# Side-chain substitutions in a minibinder against a molybdopterin synthase sulfur carrier subunit

The target is the molybdopterin synthase sulfur carrier subunit of Streptomyces sp. I6.

Target sequence: MIMGTDVQVLYFGILREMYVQAREEHFSLASGATVADLVERIGERHPPFVPIRERIRIAVNEEFAASGHVLSTGDTVALIPRSPEDRTATAS

Starting minibinder: SLLDGINTKDFNGEEKKIMERVAKKVLDIAKEEGLSEKAARKLLRKTVHKQAAGYSKYKRIQMIFTLINLLEKVYAQ

Predicted starting complex, target first:
Amino acid sequence: MIMGTDVQVLYFGILREMYVQAREEHFSLASGATVADLVERIGERHPPFVPIRERIRIAVNEEFAASGHVLSTGDTVALIPRSPEDRTATAS
Amino acid sequence: SLLDGINTKDFNGEEKKIMERVAKKVLDIAKEEGLSEKAARKLLRKTVHKQAAGYSKYKRIQMIFTLINLLEKVYAQ
């Protein structure tokens, strides 16, 4: 068994409604993976996320985290739009 | 309402009542104890988890980050 880091990702606002169109996903990452590594993986799975990356802030276990933060298995990672409008945006 | 000025369209009436109760408690304590914005955010997280324990993790986190917007406005004044 290859040991890795398994995290849950939660999507809010325009991410949930438009760019990812899911409330949550699970990602398996390499051991030692960072928030930056996760963001790269999200962009690979959801190409529309890539151009709006800078409009999103990352929280790990409900605390805002820097791109270099190392993830642990069981972490919950929330992708929070920076703008209030983006936090609640809908396709309609 | 304490929620005036923040977008709550993702929440029903019962959820909004819980969020108002949480906001009032946190703001009252923050004022009484002179809490920093960071400390108030910690109190907010704890209070949501306690008072909205019957809701999903997703909904509780949604409440937390919506109410953080309120704290940012209060501490910006």
């Amino acid at each position: 068994m290859i040991m890795g880091t398994d995290v849950q990702v939660l999507y809010f606002g325009i991410l949930r409604e438009m760019y990812v169109q899911a409330r949550e996903e699970h990602f398996s990452l390499a051991s030692g993976a960072t928030v930056a590594d996760l963001v790269e993986r999200i962009g690979e799975r959801h190409p529309p996320f890539v151009p709006i990356r800078e409009r999103i802030r990352i929280a790990v276990n409900e605390e805002f985290a820097a791109s270099g933060h190392v993830l642990s298995t069981g972490d919950t990672v929330a992708l929070i739009p920076r703008s209030p409008e983006d936090r609640t945006a809908t396709a309609s | 309402s304490l929620l005036d000025g923040i977008n709550t369209k993702d929440f029903n009436g019962e959820e909004k009542k819980i969020m108002e109760r949480v906001a009032k408690k946190v703001l009252d304590i923050a004022k009484e104890e002179g809490l920093s914005e960071k400390a108030a955010r910690k109190l907010l997280r704890k209070t949501v988890h306690k008072q909205a324990a019957g809701y999903s993790k997703y909904k509780r986190i949604q409440m937390i980050f919506t109410l953080i917007n309120l704290l940012e406005k209060v501490y910006a004044q």

All structures here are computed, and every outcome is a prediction from the modelled interface rather than a measurement.

1. Changing binder Asn7 to Asp and Ile68 to Val is predicted to boost binding. Loop residue Asp7 keeps its predecessor's hydrogen bond and packing with target Thr88. In the third helix, Val68 meets target Phe64, whereas Ile68 had no stable partner. Neither substitution can be credited alone, and both enter the running best.

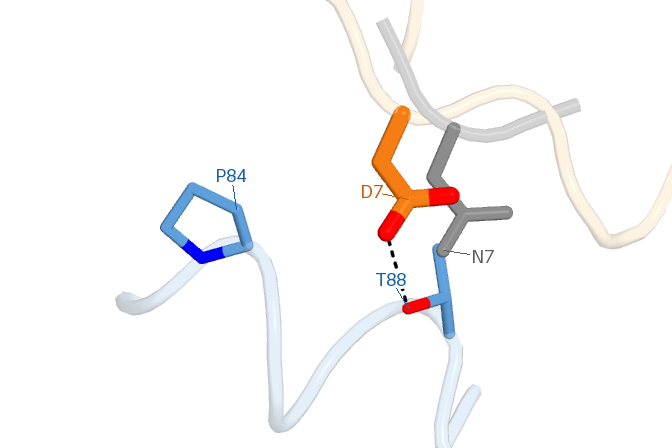
Asn7 to Asp near target Pro84 and Thr88, with the old side chain gray, the new one orange and target residues blue. Dashes in these pictures mark polar contacts in a single prediction; a bond that most other predictions lack is treated as absent in the text.

2. With binder Phe65 to Tyr, in the third helix, the modelled interaction gets weaker. Both rings lie against target Ala59, Glu62, Phe64 and Ile80, and tyrosine adds a hydrogen bond to that glutamate's backbone. The bond may not repay the cost of bringing a hydroxyl into a largely nonpolar patch. Phe65 stays.

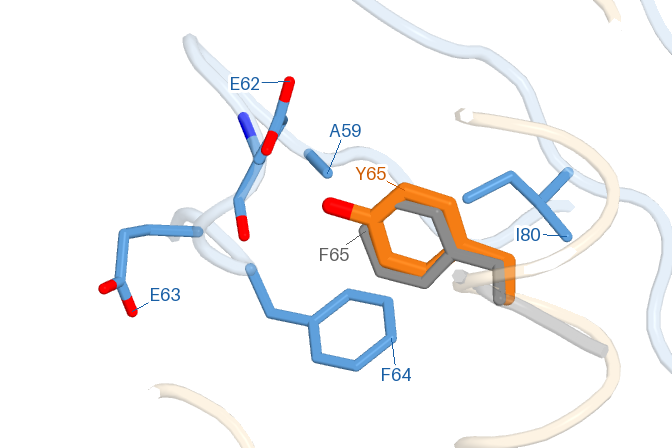
Phe65 to Tyr beside target Ala59, Glu62, Phe64 and Ile80.

3. Binder Phe65 to Lys is predicted to diminish binding sharply. No reliable bound arrangement emerges, so the lysine's contacts are unknown. A charged group is probably poorly suited to the hydrophobic surface that phenylalanine covers, and the running best is unchanged.

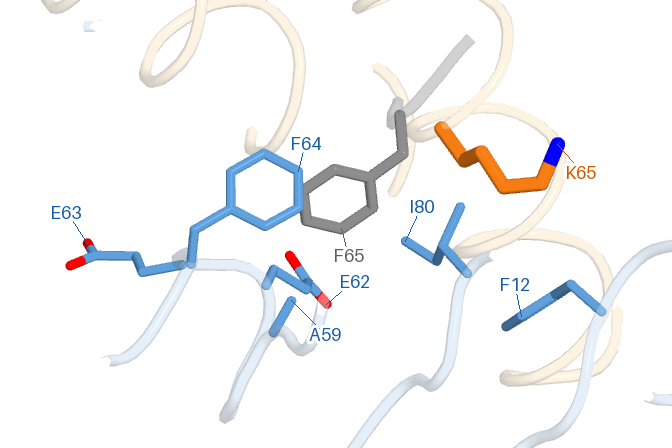
Phe65 to Lys near target Ala59, Phe64 and Ile80.

4. Replacing binder Lys57 with Val ranks far worse. From the third helix, lysine hydrogen-bonds to target Gln8 and Thr76, while the variant cannot be placed with confidence. Valine lacks lysine's reach and polar tip and is less favorable in a helix, any of which could matter. Lys57 is retained.

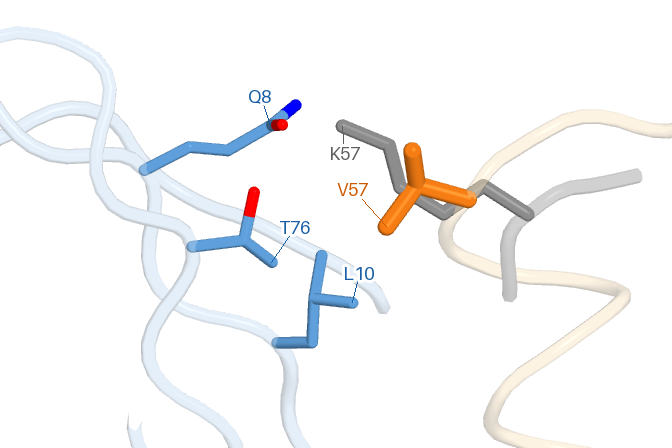
Lys57 to Val near target Gln8, Leu10 and Thr76.

5. The modelled interaction gets much weaker when binder Arg45 changes to Glu. This second-helix arginine rests on target Glu62 and Glu63 and forms a salt bridge with the latter. Glutamate instead puts a negative charge beside target Glu63, so repulsion likely replaces attraction. The substitution is dropped.

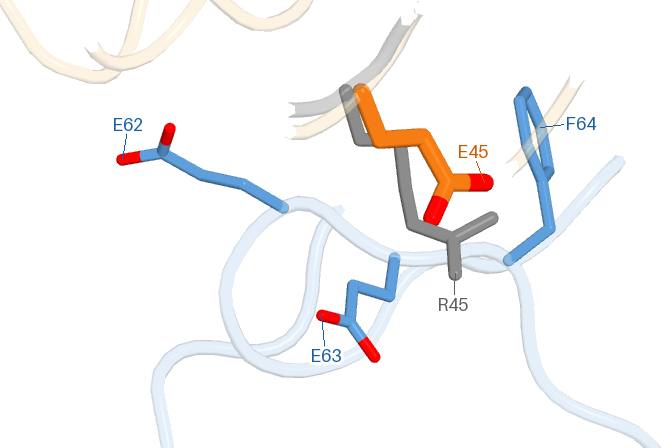
Arg45 to Glu near target Glu62 and Glu63, with the old binder overlaid on the new pose.

6. Binder Phe65 to Met is predicted to strengthen binding. Methionine covers the same target residues, Ala59, Glu62, Phe64 and Ile80, and its flexible, nonpolar chain may fit them more closely than a rigid ring. Elsewhere, binder Arg41 gains a salt bridge to target Glu63, while binder Asp10 loses one to target Arg16. Met65 joins the running best.

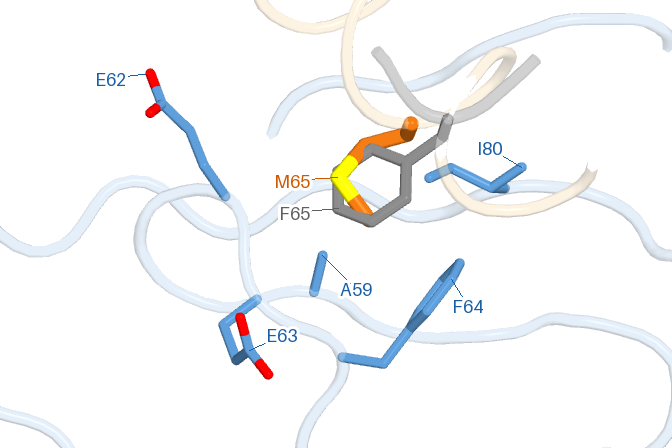
Phe65 to Met beside target Ala59, Glu62, Phe64 and Ile80.

7. Together, binder Asp10 to Glu and Ile61 to Asp rank far worse. Loop residue Asp10 has no lasting contact beforehand, whereas Ile61, in the third helix, touches target Phe12. The variant's placement is uncertain. A charge beside that aromatic ring is a plausible cause, but the two effects cannot be separated. Neither substitution is kept.

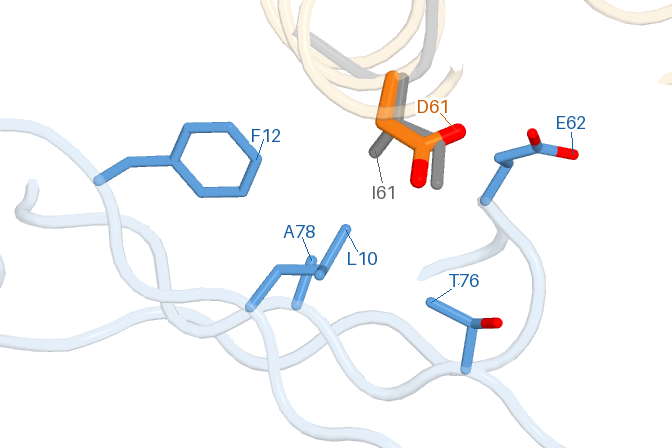
Ile61 to Asp near target Leu10, Phe12 and Glu62.

8. Binder Tyr58 to Trp with Glu72 to Ile is predicted to weaken binding greatly. Both sites are in the third helix. Tyr58 lies against target Leu10, Phe12 and Arg23 and hydrogen-bonds to target Arg16 and the backbone of target Tyr11, while Glu72 pairs with target Arg57. The variant yields no dependable model of the complex. Tryptophan's bulk, the missing charge or both could be responsible, and the pair is discarded.

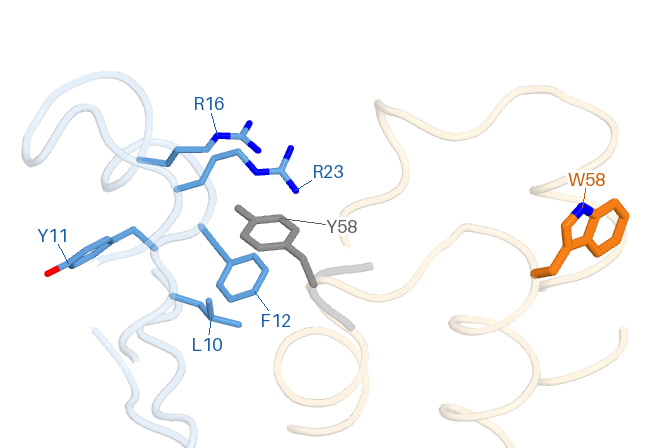
Tyr58 to Trp near target Leu10, Phe12 and Arg23, with the variant overlaid on the earlier design's pose.

9. Changing binder Asn69 to Arg, in the third helix, is predicted to diminish binding. Asparagine only grazes target Arg57 and Phe64. Arginine reaches a salt bridge with target Asp86 but brings positive charge close to target Arg57, and binder Arg41 loses its salt bridge. These costs appear to outweigh the new pairing, so Asn69 remains.

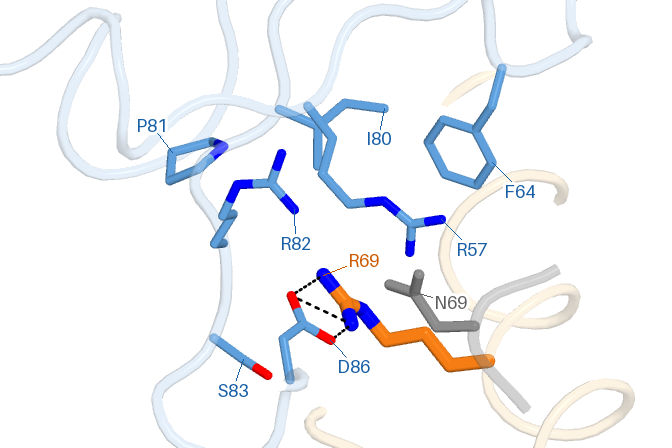
Asn69 to Arg near target Arg57, Phe64 and Asp86.

10. Binder Gln62 to Glu ranks far worse. This third-helix position sits against target Phe12 with either side chain. Since their shapes are nearly identical, the likely penalty is a full charge held against a nonpolar ring. Gln62 stays in the running best.

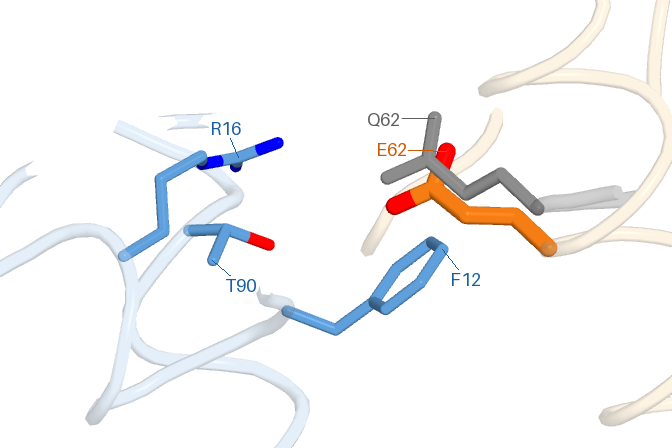
Gln62 to Glu near target Phe12 and Arg16.

11. With binder His49 to Asn, the modelled interaction gets much weaker. In the second helix, histidine both hydrogen-bonds to target Glu62 and lies against it. Asparagine preserves only the hydrogen bond, which suggests that the ring's surface matters too. His49 is kept.

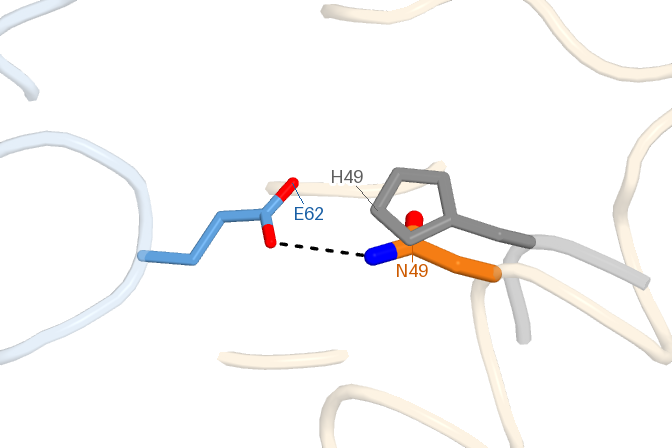
His49 to Asn beside target Glu62.

12. Shortening binder Glu72 to Asp is predicted to weaken binding substantially. The salt bridge to target Arg57 survives, although the one between binder Arg41 and target Glu63 disappears. A shorter reach may pull the binder out of position, but the contacts do not fully explain so large a loss. Glu72 remains.

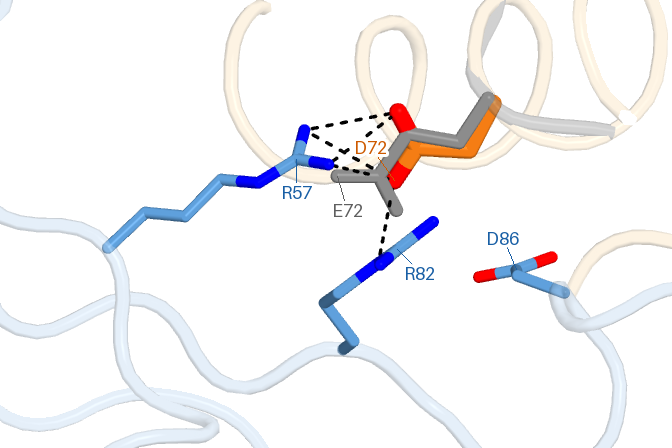
Glu72 to Asp near target Arg57, with the old binder overlaid on the new pose.

13. Binder Gln62 to Arg ranks far worse. Arginine still touches target Phe12 but places its positive charge near target Arg16. Read alongside step 10, this suggests that the site tolerates neither charge well. The running best is unchanged.

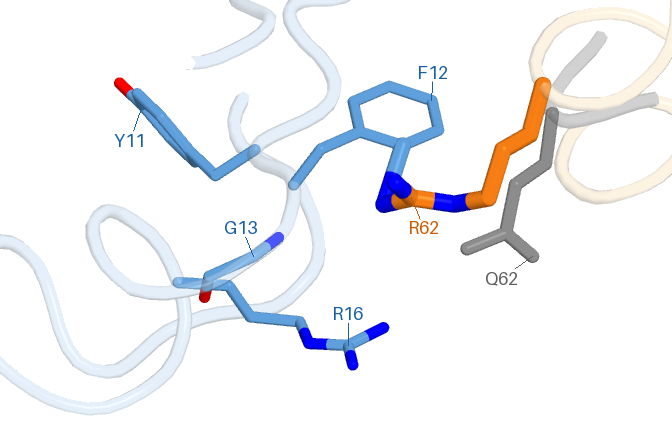
Gln62 to Arg near target Phe12 and Arg16.

14. Replacing binder Gln62 with Phe is predicted to boost binding. Target Phe12 remains the partner, now met by an uncharged aromatic ring that probably covers it better. Binder Asp7 gains contact with target Pro84, while binder Lys57 loses its contacts with target Gln8 and Thr76, so those seem dispensable in this design. Phe62 is carried forward.

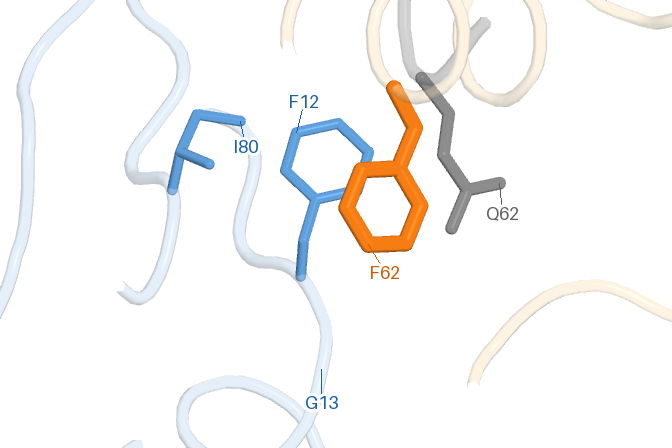
Gln62 to Phe near target Phe12, Gly13 and Ile80.

15. Returning binder Val68 to Ile leaves predicted binding essentially unchanged. Both branched, nonpolar side chains now touch target Phe64. Valine thus offers no clear advantage in this background, which cautions against crediting it for step 1. The running best keeps Val68.

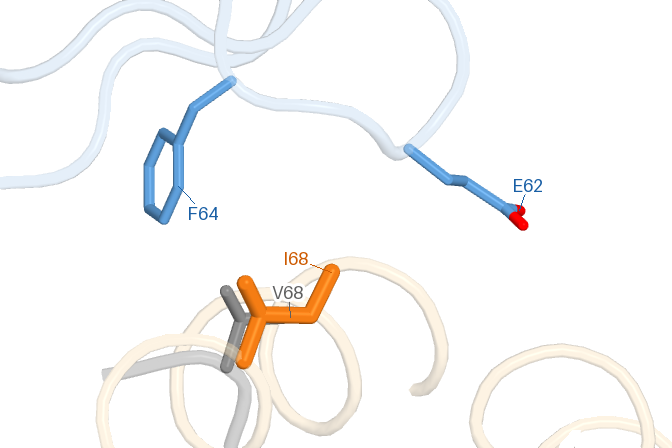
Val68 to Ile near target Glu62 and Phe64.

16. Combining binder Ile61 to Thr with Phe62 to Glu is predicted to diminish binding sharply. The binder shifts, and position 61 trades contact with target Glu62 for target Leu10 and Phe12. The binder's new glutamate still touches target Phe12 and forms a salt bridge with target Arg16. Losing nonpolar surface may outweigh that bridge, consistent with step 10, although threonine's share is unknown. Neither substitution is adopted.

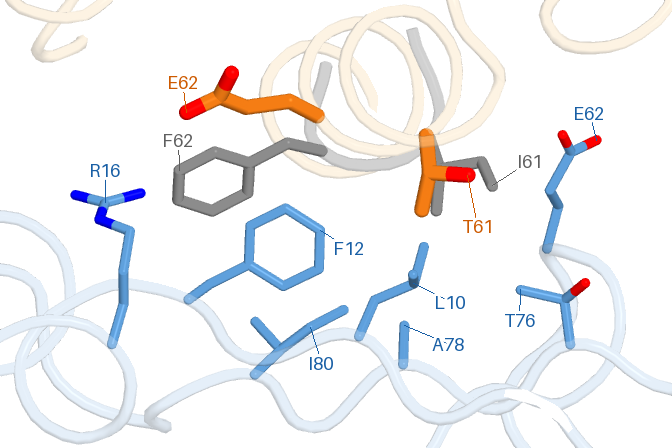
Ile61 to Thr and Phe62 to Glu near target Leu10, Phe12, Arg16 and Glu62.

17. Binder Asn69 to Arg, now in the design carrying Phe62, ranks far worse. Here asparagine hydrogen-bonds to target Arg57, and arginine replaces that bond with a like-charge encounter. A salt bridge to target Asp86 and a hydrogen bond to the backbone of target Pro81 apparently cannot compensate. Asn69 stays.

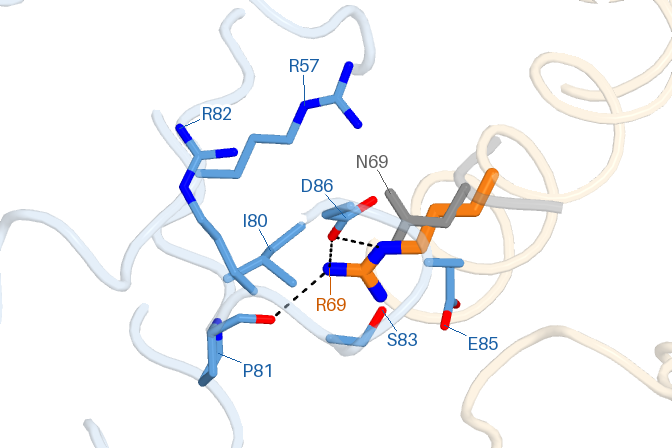
Asn69 to Arg near target Arg57, Pro81 and Asp86.

18. When binder Ile61 to Thr accompanies Asn69 to Arg, the modelled interaction gets much weaker. Thr61 again leaves target Glu62 for target Leu10 and Phe12, while Arg69 sits near target Arg57 without bridging to target Asp86. Arginine alone already gives a large predicted loss, so threonine's own effect remains unresolved. Both are set aside.

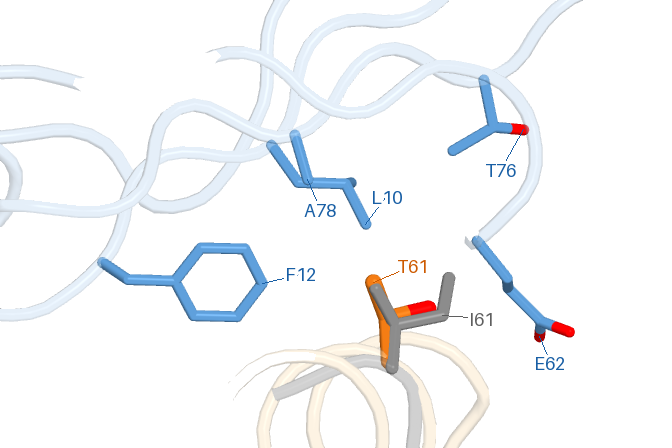
Ile61 to Thr near target Leu10, Phe12 and Glu62.

The best design overall comes from step 14 and carries Asn7 to Asp, Gln62 to Phe, Phe65 to Met and Ile68 to Val. It ranks far better than the starting design, and its interface is modelled with confidence.

Final sequence: SLLDGIDTKDFNGEEKKIMERVAKKVLDIAKEEGLSEKAARKLLRKTVHKQAAGYSKYKRIFMIMTLVNLLEKVYAQ

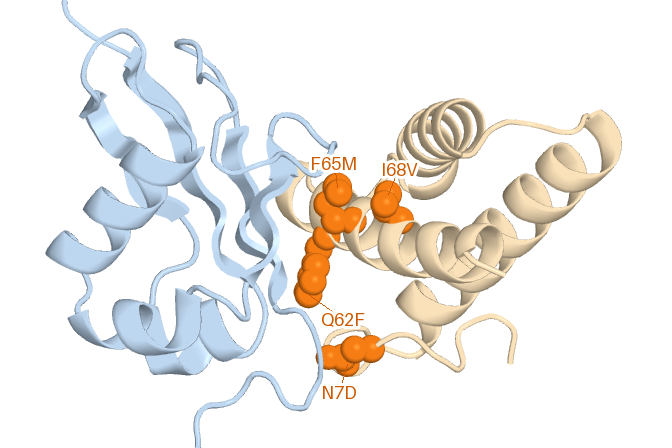
The final complex, with the target pale blue, the binder pale orange and side chains that differ from the start as orange spheres.

The predictions favor uncharged, hydrophobic side chains at two binder positions: phenylalanine at 62 against target Phe12, and methionine at 65 over target Ala59, Phe64 and Ile80. Valine or isoleucine serves at 68. Binder Tyr58 and Ile61 are sensible to preserve, though neither is changed in isolation, and lysine is preferred to valine at 57.

Around these, the models favor complementary polar groups: binder Arg41 and Arg45 facing target Glu63, binder His49 against target Glu62, and binder Asn69 and Glu72 meeting target Arg57. They disfavor charge at binder position 62, lysine or tyrosine at 65, glutamate at 45 and arginine at 69. Smaller replacements at 49 and 72 also rank far worse, even when the hydrogen bond or salt bridge survives.